Substitutions in a nanobody directed at a Mesorhizobium hydrolase

The target was a nucleoside triphosphate hydrolase from an unclassified Mesorhizobium.

Target sequence: MSEIATIAAAIFKRAGKAQRCLIAIAGPPGAGKSTLAAALRDLLPEGTAEVVQMGGFHYDDVVLNRRSLRARKGAPETFDFAGFEILLKRIKAGEPDVAIPIFDRNMELSRSAAAVISSDIKFVLIEGNYLLLDEEPWARLGGLFDFSIFVDPDRADLEQRLLSRWHEHGKSDDDARAWVASNDIPNVERVVARRRAADLTIGNRS

Starting nanobody (VHH), numbered sequentially along the chain: QVQLQESGGGLVQAGGSLRLSCAASGSIVADDVTGWYRQAPGKQREFVAISFGDLAAYAGSVKGRFTISRDNAKNTVYLQMNSLEPEDTAVYYCNVFEDLRNYWGQGTQVTVSA

Computed backbone of the complex, before any changes:
Amino acid sequence: MSEIATIAAAIFKRAGKAQRCLIAIAGPPGAGKSTLAAALRDLLPEGTAEVVQMGGFHYDDVVLNRRSLRARKGAPETFDFAGFEILLKRIKAGEPDVAIPIFDRNMELSRSAAAVISSDIKFVLIEGNYLLLDEEPWARLGGLFDFSIFVDPDRADLEQRLLSRWHEHGKSDDDARAWVASNDIPNVERVVARRRAADLTIGNRS
Amino acid sequence: QVQLQESGGGLVQAGGSLRLSCAASGSIVADDVTGWYRQAPGKQREFVAISFGDLAAYAGSVKGRFTISRDNAKNTVYLQMNSLEPEDTAVYYCNVFEDLRNYWGQGTQVTVSA
């Protein structure tokens, strides 16, 4: 509770009198970025904040299968970076009524034009695994964010959350451990090791 | 060192109102995020409200009933508390947030009787 208010205070100070403030909420998969983004949106003044999900730019399975990348779904290369970068540039430039996608977890796909960033939105909360990744093409995002947060939970907590997620999706214990070790953990390590410094780093000790 | 002094607490019946004041040293209120937190007996300190310029954010339990405001000329922050409930009973602390650090006053007791 007090941590979320501290984050909001930092955002208020950075935004100042600006008409719009783009806030990056980055961190490895399973870190709690979506929960933090939603909590910040709900805390910020009503009607002034909206969430933009990097997950909404995931390539569809049809594309991933044709590129033999489905086994790596969630890796940096499985997202439509060019579309995401252009969307963020339109938002930063103040273009009216920018439509944004979401990732629908129940359908396991992206839904286009699922929300709109109107001119009334001052606080644009962008959450995604690779927002601060210091690798091309993701490094190109560096100039777009006015404030950046990195969510850095304890490694053991991350691993447990990732295993639990795959059990819920029907994997056996052996299959879940193999997937986490071969796919999820390398992505976690890539994000942690190859990130730009954030304005605020949040440790997960609660 | 930032100096903060709260006042305006007291005993009030449910449904009543109180206005808390927080006097700050220097010109801190104009240039920093300011706020209010509270701590009930046996509980952790919890967020109530923050403001910077014309922006304000409130805890869900007080939204619509409490209003944070400021007088930059007097370097003072206010918390107007309306429709008070027994659950609002706590020590209320003034807060200044600067450079990712929190500075606190001594607190003022608010007691809301049924």

Every structure described here, like every change in binding, was a computational estimate rather than a measurement.

In the first step, introducing N to D at position 102, in the binder's CDR3, was predicted to lower binding. The asparagine had only grazed target T6. Aspartate added a negative charge with little change in shape, but the variant could not be placed reliably on the target, leaving the cause unclear. The starting design remained the parent, the best design so far.

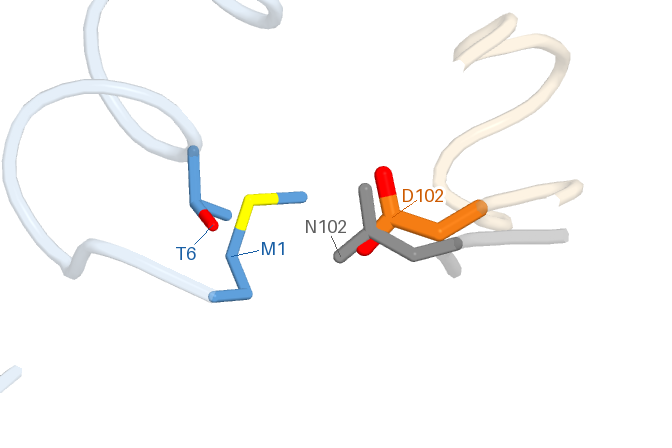
N to D at position 102, with the old side chain in gray, the new one in orange and target residues M1 and T6 in blue. Each close-up shows one of several predicted models, with close polar atoms joined by dashes; a bond that most other predictions lack is treated as absent in the text.

When L was changed to K at position 55, in CDR2, the binder was expected to bind the target worse. The leucine had rested against target F12 and F123, and the lysine variant had no dependable pose. A charged side chain probably made a poor partner for these aromatic rings.

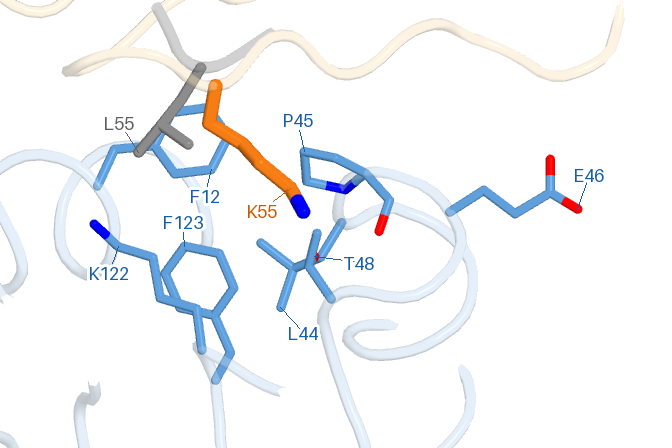
L to K at position 55, laid onto the parent's pose, with target residues including F12, K122 and F123.

L to I at position 55 weakened predicted binding. No trustworthy complex emerged to show what became of the contacts with target F12 and F123. Isoleucine matches leucine in size and is also hydrophobic, but branches nearer the backbone, which suggested that shape mattered here.

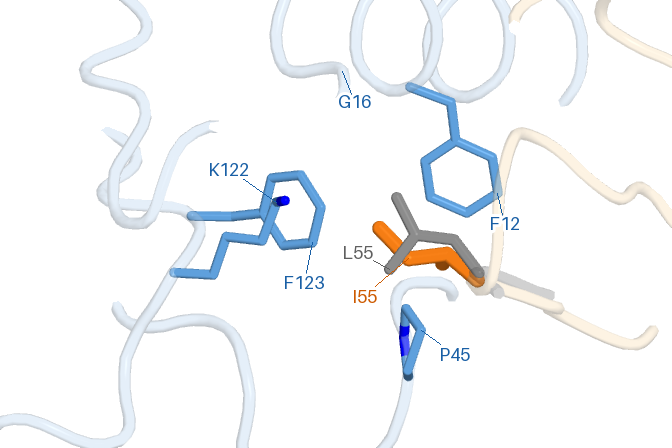
L to I at position 55, laid onto the parent's pose near target F12, K122 and F123.

Introducing F to Y at position 52, in CDR2, was predicted to raise binding greatly. Both rings lay against target F12 and K13, so the contacts did not explain the gain. The added hydroxyl may have suited the partly polar surroundings of the lysine, although no hydrogen bond was seen. This variant became the parent.

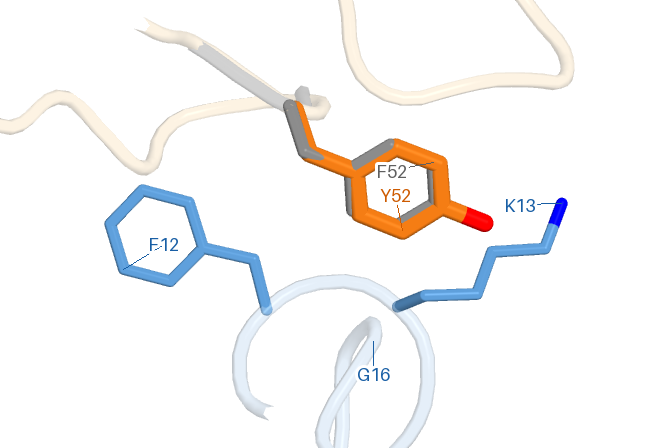
F to Y at position 52, beside target F12, K13 and G16.

With A changed to L at position 57, in CDR2, the binder was expected to bind far worse. The alanine had fitted against target F12 and L43, whereas the variant's placement was uncertain. A space that accommodated a methyl group may have been too tight for leucine.

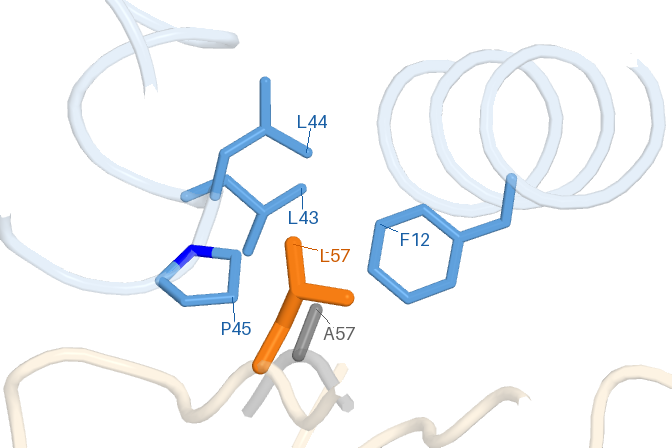
A to L at position 57, near target F12, L43, L44 and P45.

Together, I to K at position 28, in CDR1, and N to Y at position 102 strengthened predicted binding. Neither residue at position 28 made lasting contact with the target. Where N102 had only brushed target M1 and T6, Y102 packed against both and formed a hydrogen bond to T6. The tyrosine's greater reach offered a plausible explanation, but neither substitution was tested alone. Both were carried into the new parent.

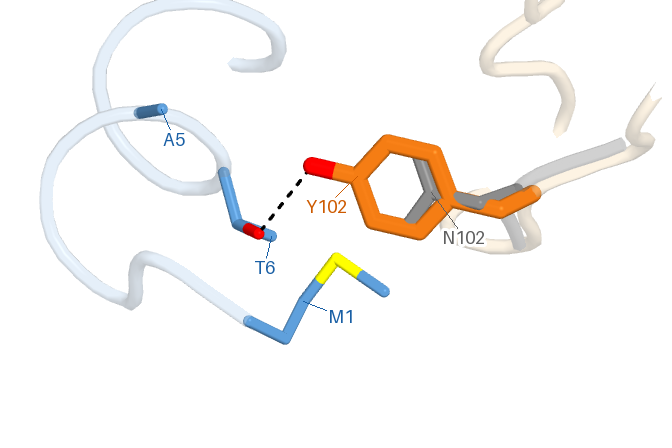
N to Y at position 102, beside target M1, A5 and T6.

Introducing Y to K at position 52 was predicted to lower binding sharply. In this parent the tyrosine touched target F12, K13 and G16, and lysine kept only F12 and K13. Elsewhere, binder D31 lost its backbone hydrogen bond to target K13, binder D32 lost its salt bridge to the same residue, and binder Y37 parted from target M1. A positive charge beside K13 may have disturbed those polar contacts.

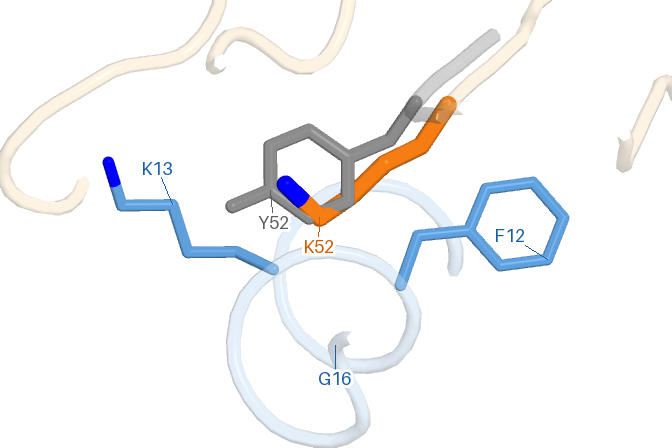
Y to K at position 52, with target F12, K13 and G16.

When V to L at position 33, in CDR1, was combined with L to M at position 55, the binder was expected to bind much worse. The valine had contacted target A9 and K13, and the leucine target F12, K122 and F123. The variant could not be positioned with confidence. Both substitutions preserved hydrophobic character, hinting at a problem of fit at either site or both.

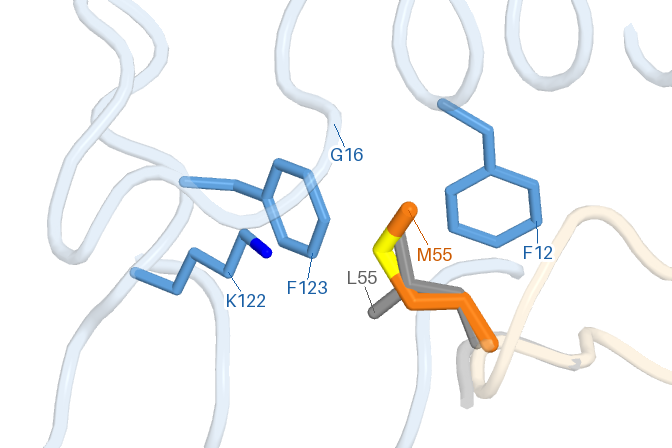
L to M at position 55, near target F12, G16, K122 and F123.

S to N at position 51, in CDR2, with L to N at position 55, greatly weakened modelled binding. The serine had only skimmed target F12, while the leucine had lain against F12, K122 and F123. No reliable pose was obtained. Losing hydrophobic packing at position 55 was a reasonable explanation, though position 51 may also have contributed.

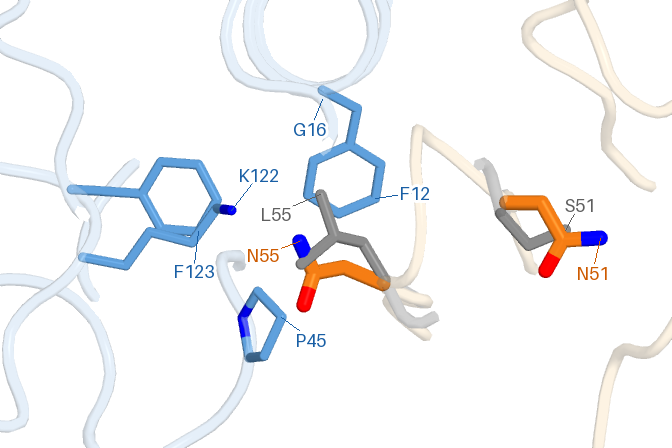
S to N at position 51 and L to N at position 55, laid onto the parent's pose near target F12, K122 and F123.

Introducing F to L at position 97, in CDR3, was predicted to reduce binding. The ring had covered T6, A9 and A10 on a target helix, but leucine made only glancing contact with T6 and A9. Binder D31, Y37 and Y52 also lost their respective interactions with target K13, M1 and G16. The smaller side chain apparently covered the helix too sparsely.

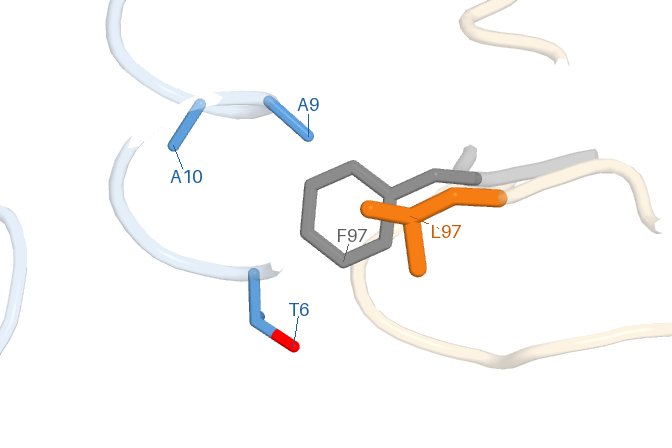
F to L at position 97, beside target T6, A9 and A10.

With A changed to W at position 56, in CDR2, the binder was expected to bind far worse. The alanine had lightly touched target F12 and P45. Tryptophan packed against P45, but binder Y52 lost contact with target G16. The bulky indole may have made its contact at the cost of displacing the loop.

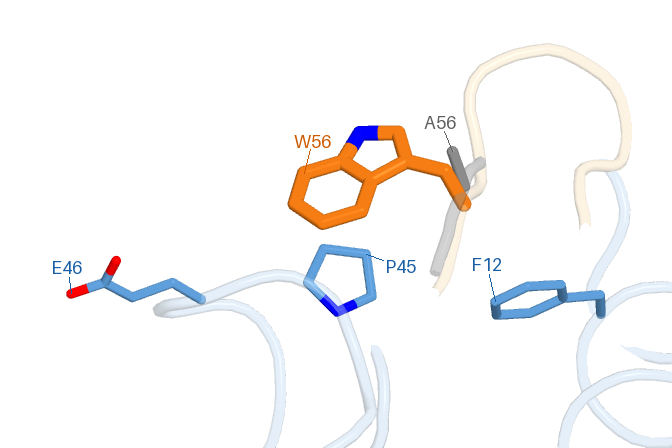
A to W at position 56, near target F12, P45 and E46.

L to A at position 55 severely weakened predicted binding. The variant had no well-defined pose, and a methyl group probably could not span target F12, K122 and F123 as leucine had. Alanine thus seemed too small here, although it had been favored over leucine at position 57.

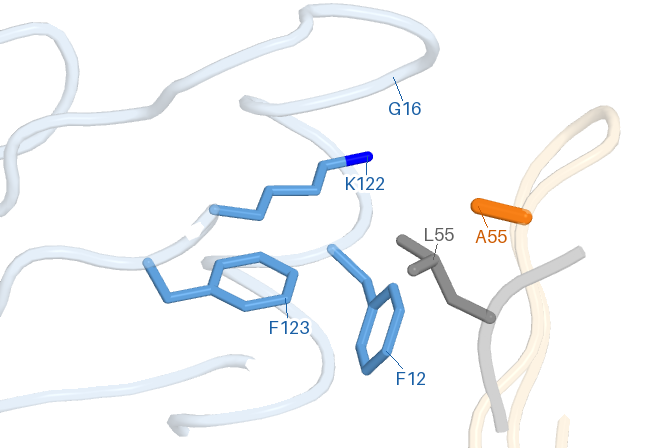
L to A at position 55, with target F12, G16, K122 and F123.

Introducing F to W at position 97 was predicted to lower binding. Tryptophan retained the contacts with target T6, A9 and A10, but binder Y102 no longer packed against T6, perhaps because the larger ring crowded it. With both leucine and tryptophan disfavored, phenylalanine appeared the closest fit.

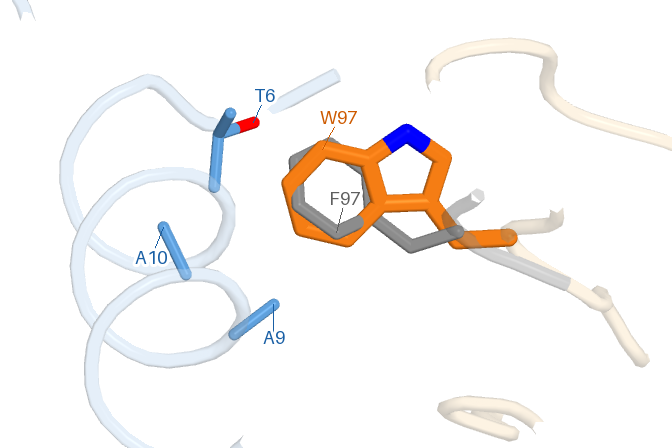
F to W at position 97, beside target T6, A9 and A10.

When L to Q at position 55 was paired with A to G at position 56, the binder was expected to bind much worse. The parent residues had packed against target F12, K122 and F123 and grazed P45, but the new contacts could not be established. Glutamine added polarity and glycine flexibility, and either might have unsettled the loop.

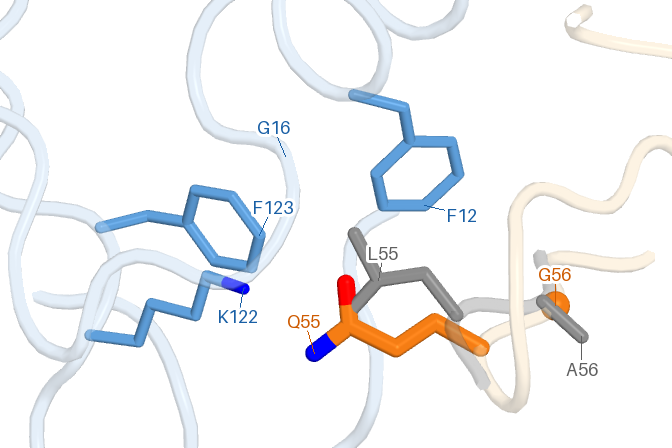
L to Q at position 55 and A to G at position 56, near target F12, K122 and F123.

D to Y at position 31, with D to N at position 32, both in CDR1, greatly weakened computed binding. The aspartates had held target K13, D31 through a backbone hydrogen bond and D32 through a salt bridge. The variant yielded no convincing complex. Removing negative charge beside the lysine was a likely cause, although the two effects could not be separated.

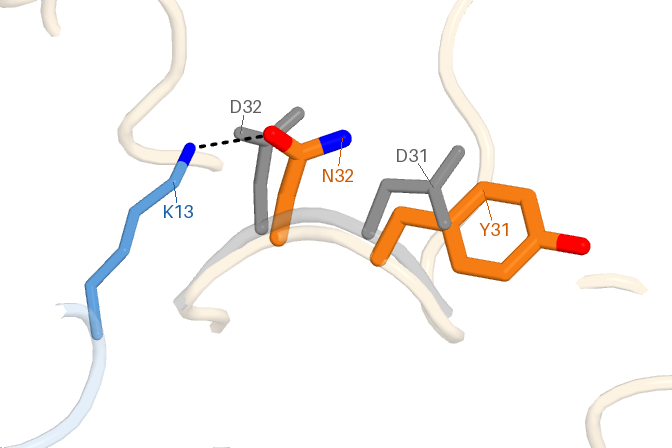
D to Y at position 31 and D to N at position 32, with target K13.

Introducing Y to K at position 52 together with Y to L at position 102 was predicted to lower binding. K52 again touched target F12 and K13 but not G16. L102 lay against target A5 and T6, without the tyrosine's M1 contact or hydrogen bond. Binder Y37 gained target A5, and binder L55 gained target G16 and K17, while binder D31, F47 and I50 lost their respective interactions with target K13, A5 and A8. The decline was milder than with K52 alone, possibly because the binder settled differently.

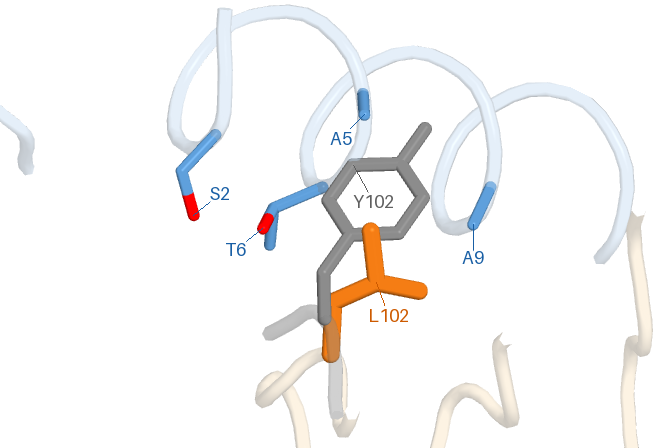
Y to L at position 102, with the parent laid onto the new pose beside target S2, A5, T6 and A9.

The best design overall carried I to K at position 28, F to Y at position 52 and N to Y at position 102. Its interface was modelled with confidence, and it was predicted to bind far better than the starting nanobody.

Final sequence: QVQLQESGGGLVQAGGSLRLSCAASGSKVADDVTGWYRQAPGKQREFVAISYGDLAAYAGSVKGRFTISRDNAKNTVYLQMNSLEPEDTAVYYCNVFEDLRYYWGQGTQVTVSA

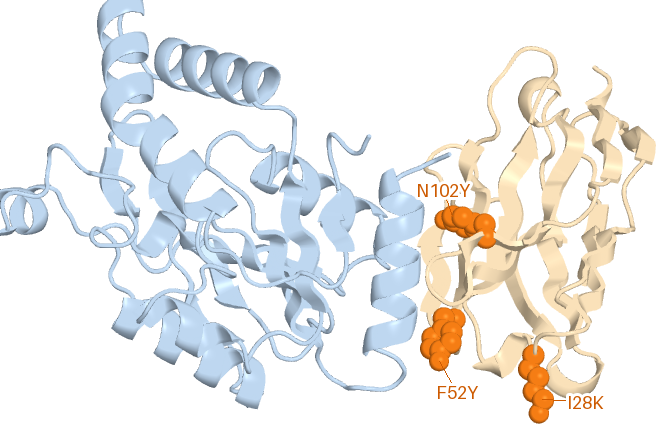
The final complex, with the target in pale blue, the binder in pale orange and side chains that differ from the start as orange spheres.

Against this target, the predictions favored closely fitted hydrophobic side chains along the helix bearing A9 and F12, with acidic residues beside K13. On the binder, this meant leucine at position 55 against target F12 and F123, phenylalanine at 97 over target T6, A9 and A10, small alanines at 56 and 57, and the aspartate pair at 31 and 32. Binder V33, F47 and I50 added packing along the helix, and Y37 and W104 met target M1, though none was varied alone. Tyrosine at 52 gave the clearest predicted gain, while tyrosine at 102 was favored only as part of a pair of substitutions. The predictions argued against lysine at 52, bulk at 56 or 57, leucine or tryptophan at 97, aspartate at 102, removal of both CDR1 aspartates, and every variant tried that replaced L55.